The target was a glutamyl-tRNA amidotransferase from Coprothermobacter, and the sequence used may represent a single domain of it. The site lay almost entirely on helices and combined many charged side chains with a few nonpolar ones.

Target sequence: MSLKEKLQEDLKNAMKAKDSVKLEVVRSVVTGIKNLEVQKMGEADDNDVLQVIKQEVKKRREAIEMYQKAGRTDLLEQEKAELSVLESYLPPLMSDEEIRQVVKSYIDKLQPKSMKDRGKIMGSLMQELKGKADGNTVGSILDEELEKFFGGG

The starting design was a 69-residue helical minibinder: SVDELQIILNLVNTLIRAFDLAVMFLLVQIAATSDRGEADRKRATIRKLERARDRAQRLKKRLEAILLQ

A model of the two together, with the target as the first chain:
Amino acid sequence: MSLKEKLQEDLKNAMKAKDSVKLEVVRSVVTGIKNLEVQKMGEADDNDVLQVIKQEVKKRREAIEMYQKAGRTDLLEQEKAELSVLESYLPPLMSDEEIRQVVKSYIDKLQPKSMKDRGKIMGSLMQELKGKADGNTVGSILDEELEKFFGGG
Amino acid sequence: SVDELQIILNLVNTLIRAFDLAVMFLLVQIAATSDRGEADRKRATIRKLERARDRAQRLKKRLEAILLQ
């Protein structure tokens, strides 16, 4: 079963179950898939579907940020619930330990001379870790490991 | 059709979310300004957005009822 077919089935099941949070999320994804298929003039594959899901994740994260600044906990909780449903369709993100091992590997391979090399390493890391790890988490772990590499400075 | 109703419902819900975000943005700006005229204009805009949101919510309810028939 393709990811597109799973989402189409989940849309029908969410309507029958009257699960309003899941219904709103899955409807937005299915509609986004249809728009993508019109643009590409072809059927969406699983990678296309994951890209639509990631766009929907970004929208919820932006709304969460705004509602946090405004202190609206009711709207914030709704967005968080929808975000959780969206994330359940994505491949699992790498753990902090998994990210750290990749970071250590890149530092050992690239042998940076100073913190001036951070941006280059970060760019390379994000190219490999795109879609698998949060950029802020990768950056934090990179800073920790560079500090260790340069002697805790 | 069912497909068309799903698309319309998504558009209506997107609009409701946009109204909610715009109201929050304006409330933050009102709290940050000491200009009473600016604040009053923003409050008037909020009232318009809330009325539009209410209309969109009612439309959403009607469309969902049709979809479940």
């Amino acid at each position: 079963m393709s990811l597109k077919e799973k989402l189409q089935e989940d849309l029908k099941n969410a309507m029958k179950a009257k699960d309003s949070v899941k219904l709103e999320v899955v409807r937005s994804v299915v509609t986004g898939i249809k728009n993508l298929e019109v643009q590409k003039m072809g059927e969406a594959d699983d990678n296309d579907v994951l890209q639509v899901i990631k766009q929907e994740v970004k929208k919820r994260r932006e709304a969460i940020e705004m509602y946090q600044k405004a202190g609206r906990t009711d709207l914030l909780e709704q967005e968080k619930a929808e975000l959780s449903v969206l994330e359940s369709y994505l491949p699992p993100l790498m753990s902090d330990e998994e990210i750290r091992q990749v970071v250590k590997s890149y530092i050992d391979k690239l042998q940076p001379k100073s913190m001036k090399d951070r941006g280059k390493i970060m760019g390379s890391l994000m190219q490999e870790l795109k879609g698998k790890a949060d950029g802020n988490t990768v950056g934090s772990i990179l800073d920790e490991e560079l500090e260790k590499f340069f002697g805790g400075g | 059709s069912v497909d068309e109703l799903q698309i319309i419902l998504n558009l209506v819900n997107t609009l409701i979310r946009a109204f909610d975000l715009a109201v929050m943005f304006l409330l933050v700006q009102i709290a940050a300004t000491s200009d009473r005229g600016e604040a009053d204009r923003k409050r008037a805009t909020i009232r318009k957005l809330e009325r539009a949101r209410d209309r969109a919510q009612r439309l959403k309810k009607r469309l969902e009822a049709i979809l479940l028939q």

All structures and effects on binding described here were computed, and none was measured.

At the start, the binder's first helix made most of the contacts. Its early turns lay against target Leu11, Arg27, Ser28, Thr31 and Lys34, its middle met target Glu24, Glu79 and Glu82, and its later turns covered a largely nonpolar patch around target Met66, Tyr67 and Leu75. The second helix reached target Met15 and Glu24. Each variant was made from, and compared with, the best design up to that point, called the baseline.

A18G was predicted to leave binding about the same. Neither alanine nor glycine at this first-helix position held a contact with the target. The hydrogen bond from binder Asn13 to target Glu24 disappeared at no evident cost, and the baseline kept its alanine.

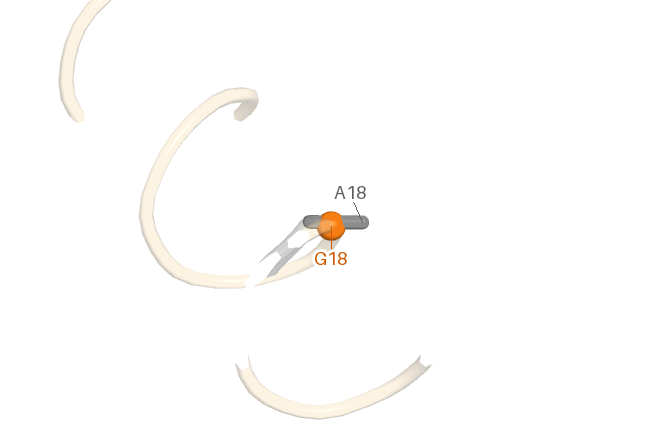
A18G is shown with no target residue near enough to draw; in the close-ups, old side chains are gray, new ones orange and target residues blue. Each close-up shows one of several predicted models, with close polar atoms joined by dashes; the text follows the consensus of the predictions, so the two can differ.

K60T was predicted to weaken binding. Binder Lys60, on the second helix, had formed a salt bridge with target Glu24, and with threonine there the binder could not be placed reliably on the target. A short, neutral side chain presumably lacked both the reach and the charge for that pairing, so lysine stayed.

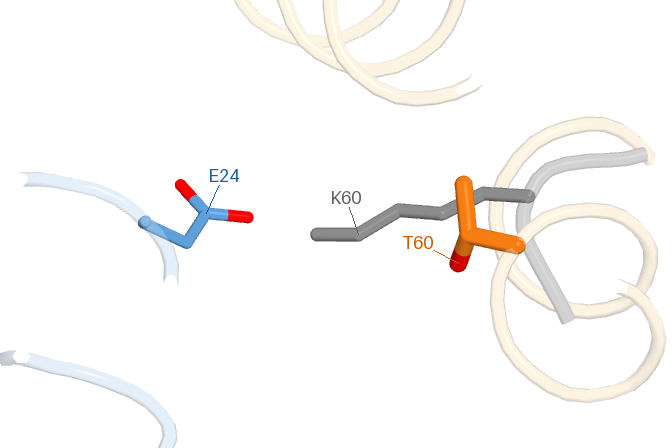
K60T is shown with target Glu24.

L9I+F25R was predicted to improve binding. Binder Ile9 rested against target Arg27, as leucine had. Farther along the first helix, Phe25 had only grazed target Met66, whereas Arg25 packed against it, and binder Val28 gained a contact with target Lys69. The flexible stem of arginine may have fitted this edge of the patch better than a rigid ring, but neither substitution was tested alone. Both entered the baseline.

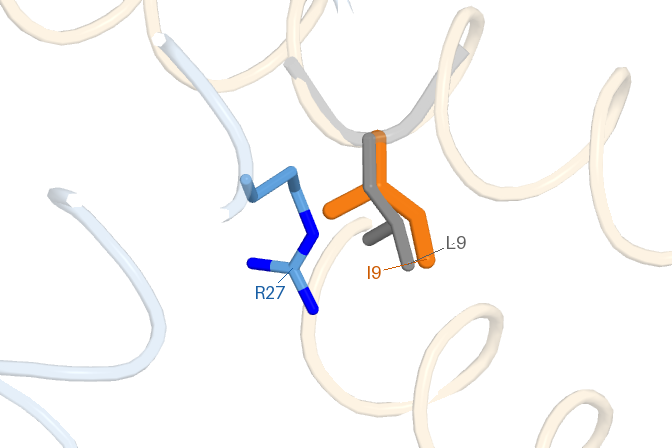
L9I is shown with target Arg27.

Q6D+D20W was predicted to destabilize the complex. Binder Gln6 had lain against target Leu11 and hydrogen-bonded to target Arg27, and aspartate exchanged both contacts for a salt bridge to that arginine. Binder Asp20 had touched target Leu75, while tryptophan also reached target Tyr67 and Arg72. A new salt bridge and broader packing thus did not add up to a gain. The loss of the glutamine's contacts was a possible cause, though this pair alone could not establish it, and neither substitution was kept.

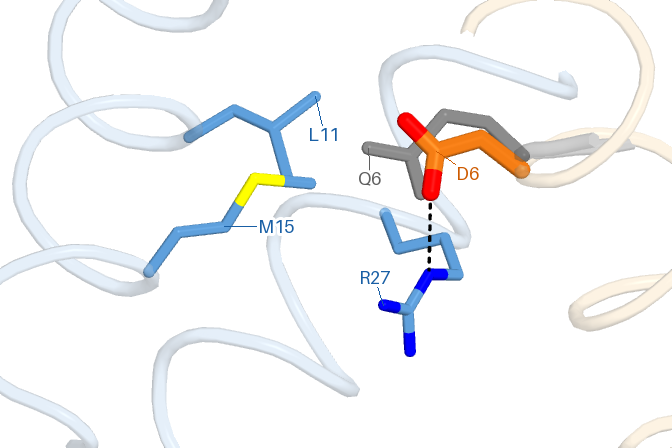
Q6D is shown with target Leu11, Met15 and Arg27.

The N10Q+L27K variant was predicted to bind worse. Glutamine at binder position 10 preserved the asparagine's contacts with target Arg27, Ser28 and Thr31. Binder Leu27 had no lasting partner, but lysine there brought a positive charge near target Arg72, and binder Val28 lost its contact with target Lys69. Repulsion was a plausible explanation, although the longer amide could also have contributed. The pair was dropped.

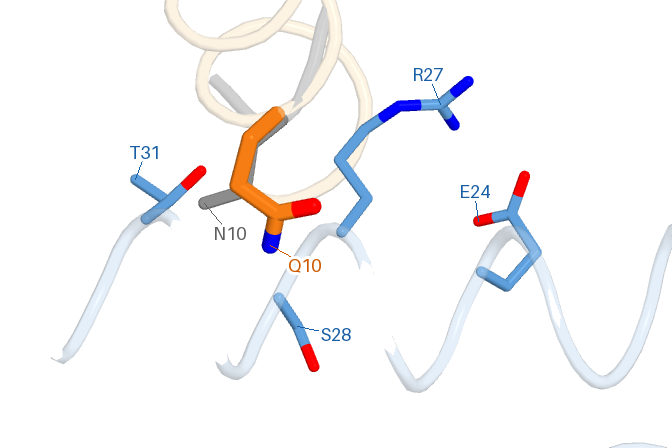
N10Q is shown with target Glu24, Arg27, Ser28 and Thr31.

Q6R was predicted to impair binding severely. Where binder Gln6 had engaged target Leu11 and Arg27, the variant gave no trustworthy arrangement from which to read contacts. Arginine may have been too bulky there, or been repelled by target Arg27. Together with the earlier aspartate variant, this suggested that a neutral amide suited the position better than either charge, and glutamine remained.

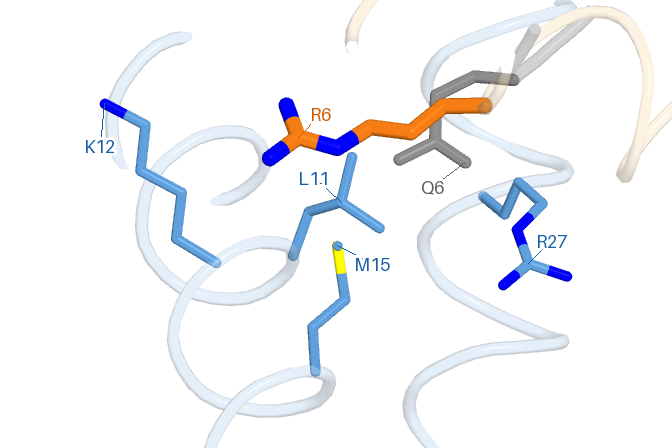
Q6R is shown with target Leu11, Lys12, Met15 and Arg27.

L11N was predicted to strengthen binding. Binder position 11, on the first helix, made no persistent contact with the target as either leucine or the more polar asparagine, so the contacts did not explain the gain. The substitution joined L9I and F25R in the baseline.

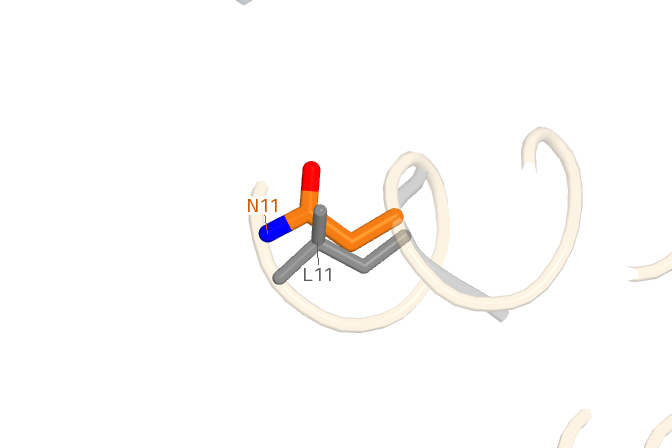
L11N is shown with no target residue close enough to appear.

M24E+R25M was predicted to destabilize the complex greatly. Binder Met24 had spread across target Met66, Tyr67, Ala70, Arg72 and Leu75, and binder Arg25 had leaned on target Met66. Neither replacement held on to the target. Binder Val28 also came away from target Lys69 and Ala70, and binder Glu64 no longer sat near the like-charged target Glu24. The cost of burying a carboxylate against a mostly nonpolar patch could explain this retreat, but the effect of removing the arginine could not be separated from it. The baseline was unchanged.

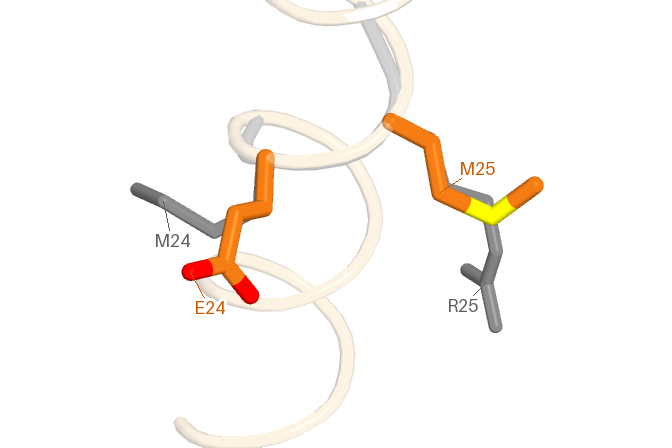
M24E+R25M is shown with the old binder laid onto the new pose and no target residue near enough to draw.

With V28Y, binding was predicted to weaken. Binder Val28 had sat against target Lys69 and Ala70, whereas tyrosine found no stable contact. The compact valine probably fitted a spot where a long aromatic side chain could not settle, and it was retained.

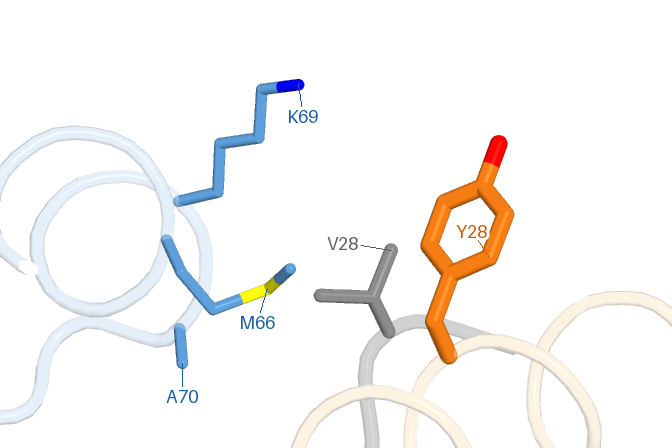
V28Y is shown with target Met66, Lys69 and Ala70.

The K60R+L67K variant was predicted to bind far worse. Both substitutions fell on the second helix, where Lys60 had paired with target Glu24 and Leu67 had packed against target Met15. The resulting complex was too uncertain to interpret. Arginine kept the positive charge but changed its geometry, while lysine put a charge into a hydrophobic contact. Either or both could have been responsible, and neither was carried forward.

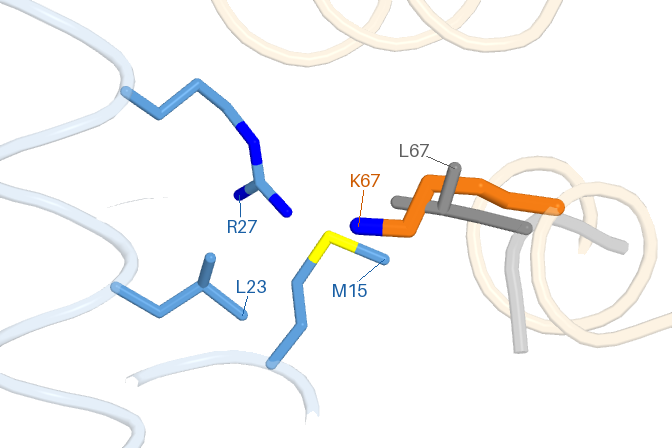
L67K is shown with target Met15, Leu23 and Arg27, with the variant laid onto the earlier design's pose.

D3A was predicted to make little difference to binding. Binder Asp3, near the start of the first helix, had formed a salt bridge with target Lys34, which alanine merely brushed. Ion pairs at the rim of an interface often contribute little because water competes for both charges, and that may have applied here. The baseline kept aspartate.

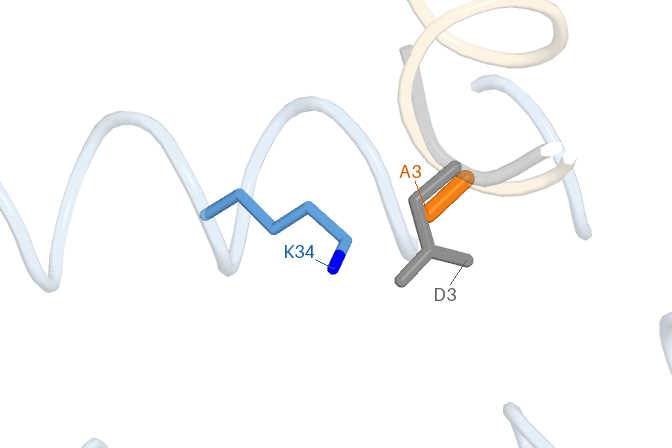
D3A is shown with target Lys34.

M24A was predicted to strengthen binding substantially. Alanine kept the contacts with target Met66 and Tyr67 but gave up those that methionine had made with target Ala70, Arg72 and Leu75. Meanwhile, binder Asp20 gained a contact with target Tyr67, and binder Leu27 with target Arg72. The smaller side chain may have let the helix settle closer to the patch. This also suggested that the earlier glutamate variant had suffered from its charge or from the accompanying R25M, more than from losing methionine. M24A was added to the baseline.

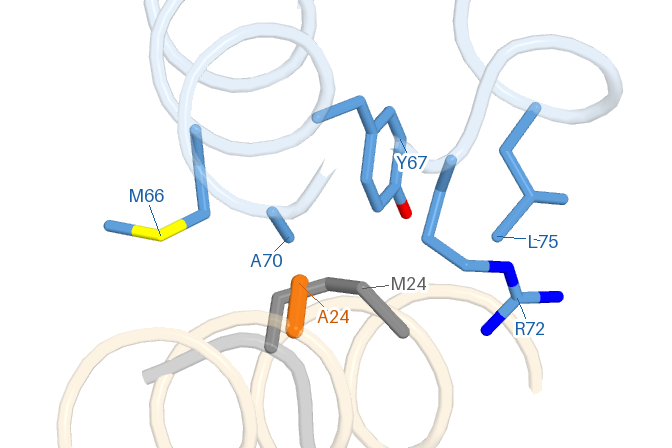
M24A is shown with target Met66, Tyr67, Ala70, Arg72 and Leu75.

I7A left predicted binding essentially unchanged. Binder Ile7 had packed against target Thr31, which alanine scarcely reached. That contact appeared dispensable, perhaps because binder Asn10 also covered the threonine. The substitution was not adopted.

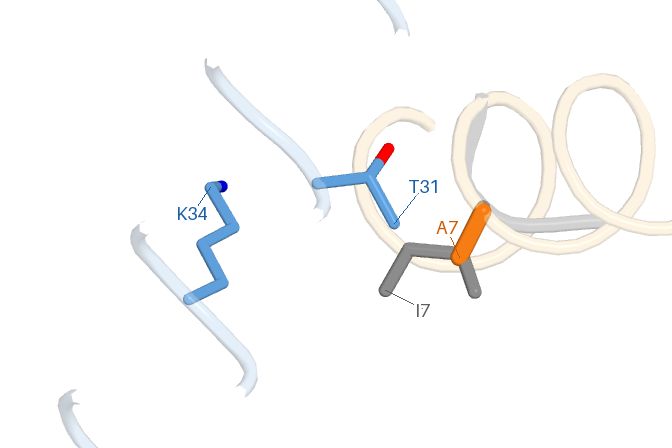
I7A is shown with target Thr31 and Lys34.

D20W on its own was predicted to neither improve nor impair binding. Binder Asp20 had by then been touching target Tyr67 and Leu75. Tryptophan kept only the latter, and binder Leu27 lost its contact with target Arg72, so the added bulk brought no wider packing. The result pointed toward Q6D as the liability in the earlier pair, though the baseline had changed in between. Aspartate stayed.

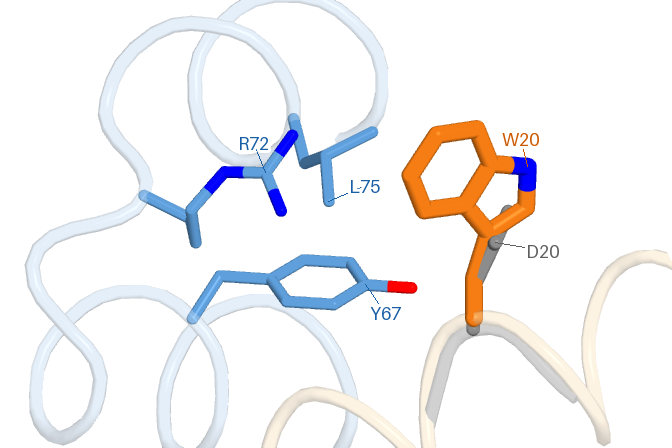
D20W is shown with target Tyr67, Arg72 and Leu75.

The N13R variant was predicted to bind about as well as the baseline. Binder Asn13 had hydrogen-bonded to target Glu24. Arginine lay against that glutamate and formed salt bridges with both it and target Glu82, but it also approached target Arg60, while binder Lys60 came near target Arg27. Attraction and repulsion may have cancelled on this surface of mixed charge, and asparagine was kept.

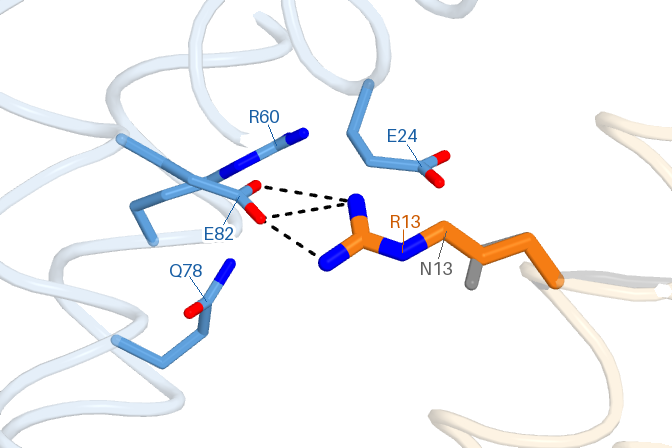
N13R is shown with target Glu24, Arg60, Gln78 and Glu82.

V23Y was predicted to have no appreciable effect on the stability of the complex. Both valine and tyrosine at binder position 23 made only glancing contact with target Arg72, so the ring apparently added no useful surface. It was not carried forward.

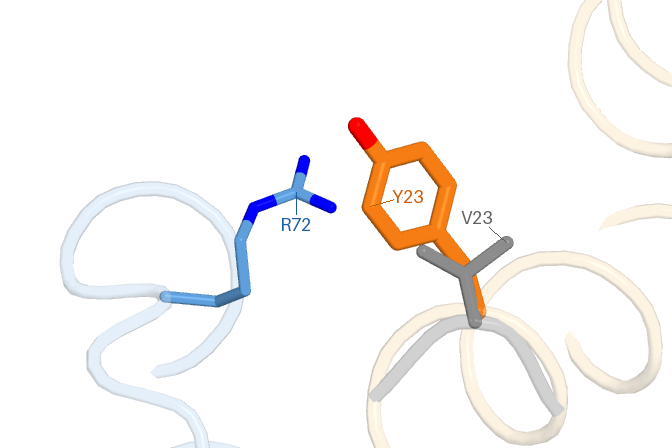
V23Y is shown with target Arg72.

The best design overall was L9I+L11N+M24A+F25R, which was predicted to bind far better than the starting design and had a confidently modelled interface.

Its sequence was: SVDELQIIINNVNTLIRAFDLAVARLLVQIAATSDRGEADRKRATIRKLERARDRAQRLKKRLEAILLQ

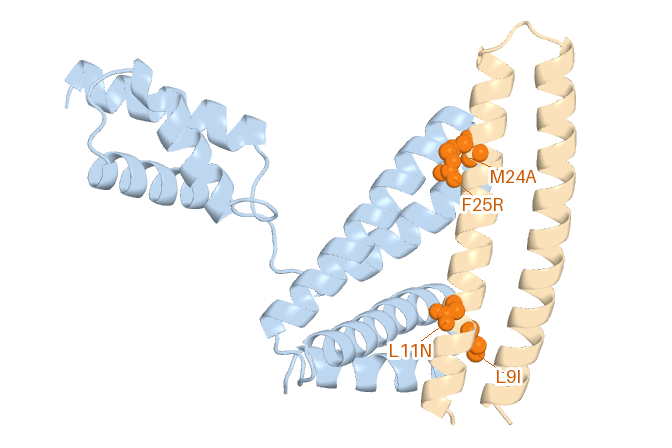
The whole final complex is shown with the target in pale blue, the binder in pale orange and the side chains that differ from the start as orange spheres.

Taken together, the predictions favored a binder with polar contacts around target Glu24 and Arg27 and a close fit over target Met66 and Tyr67. In the polar region, they favored a neutral glutamine at binder position 6 and a lysine at position 60 to pair with target Glu24. The modelled interface also rested on binder Ile9 and Asn10 against target Arg27, binder Arg17 bridging target Glu79 and Glu82, and binder Leu67 against target Met15, although none of these was varied alone. Over the nonpolar patch, the clearest preference was for a small, uncharged alanine at binder position 24, with a compact valine at 28. Binder Leu21 packed there too but was never varied, and Arg25 was favored only in company with Ile9. Asparagine was preferred to leucine at binder position 11 for reasons the contacts did not reveal.

The predictions argued against threonine at binder position 60, arginine at 6 and a large ring at 28. Less firmly, since the evidence came from paired substitutions, they disfavored an acid at binder position 6 or 24 and a lysine at 27 or 67. Binder positions 3, 7, 13, 18, 20 and 23 tolerated the single substitutions tried without benefit. Against this target, added bulk and extra salt bridges brought no predicted gain by themselves, and the favored design kept its polar anchors while presenting a small side chain to the nonpolar patch.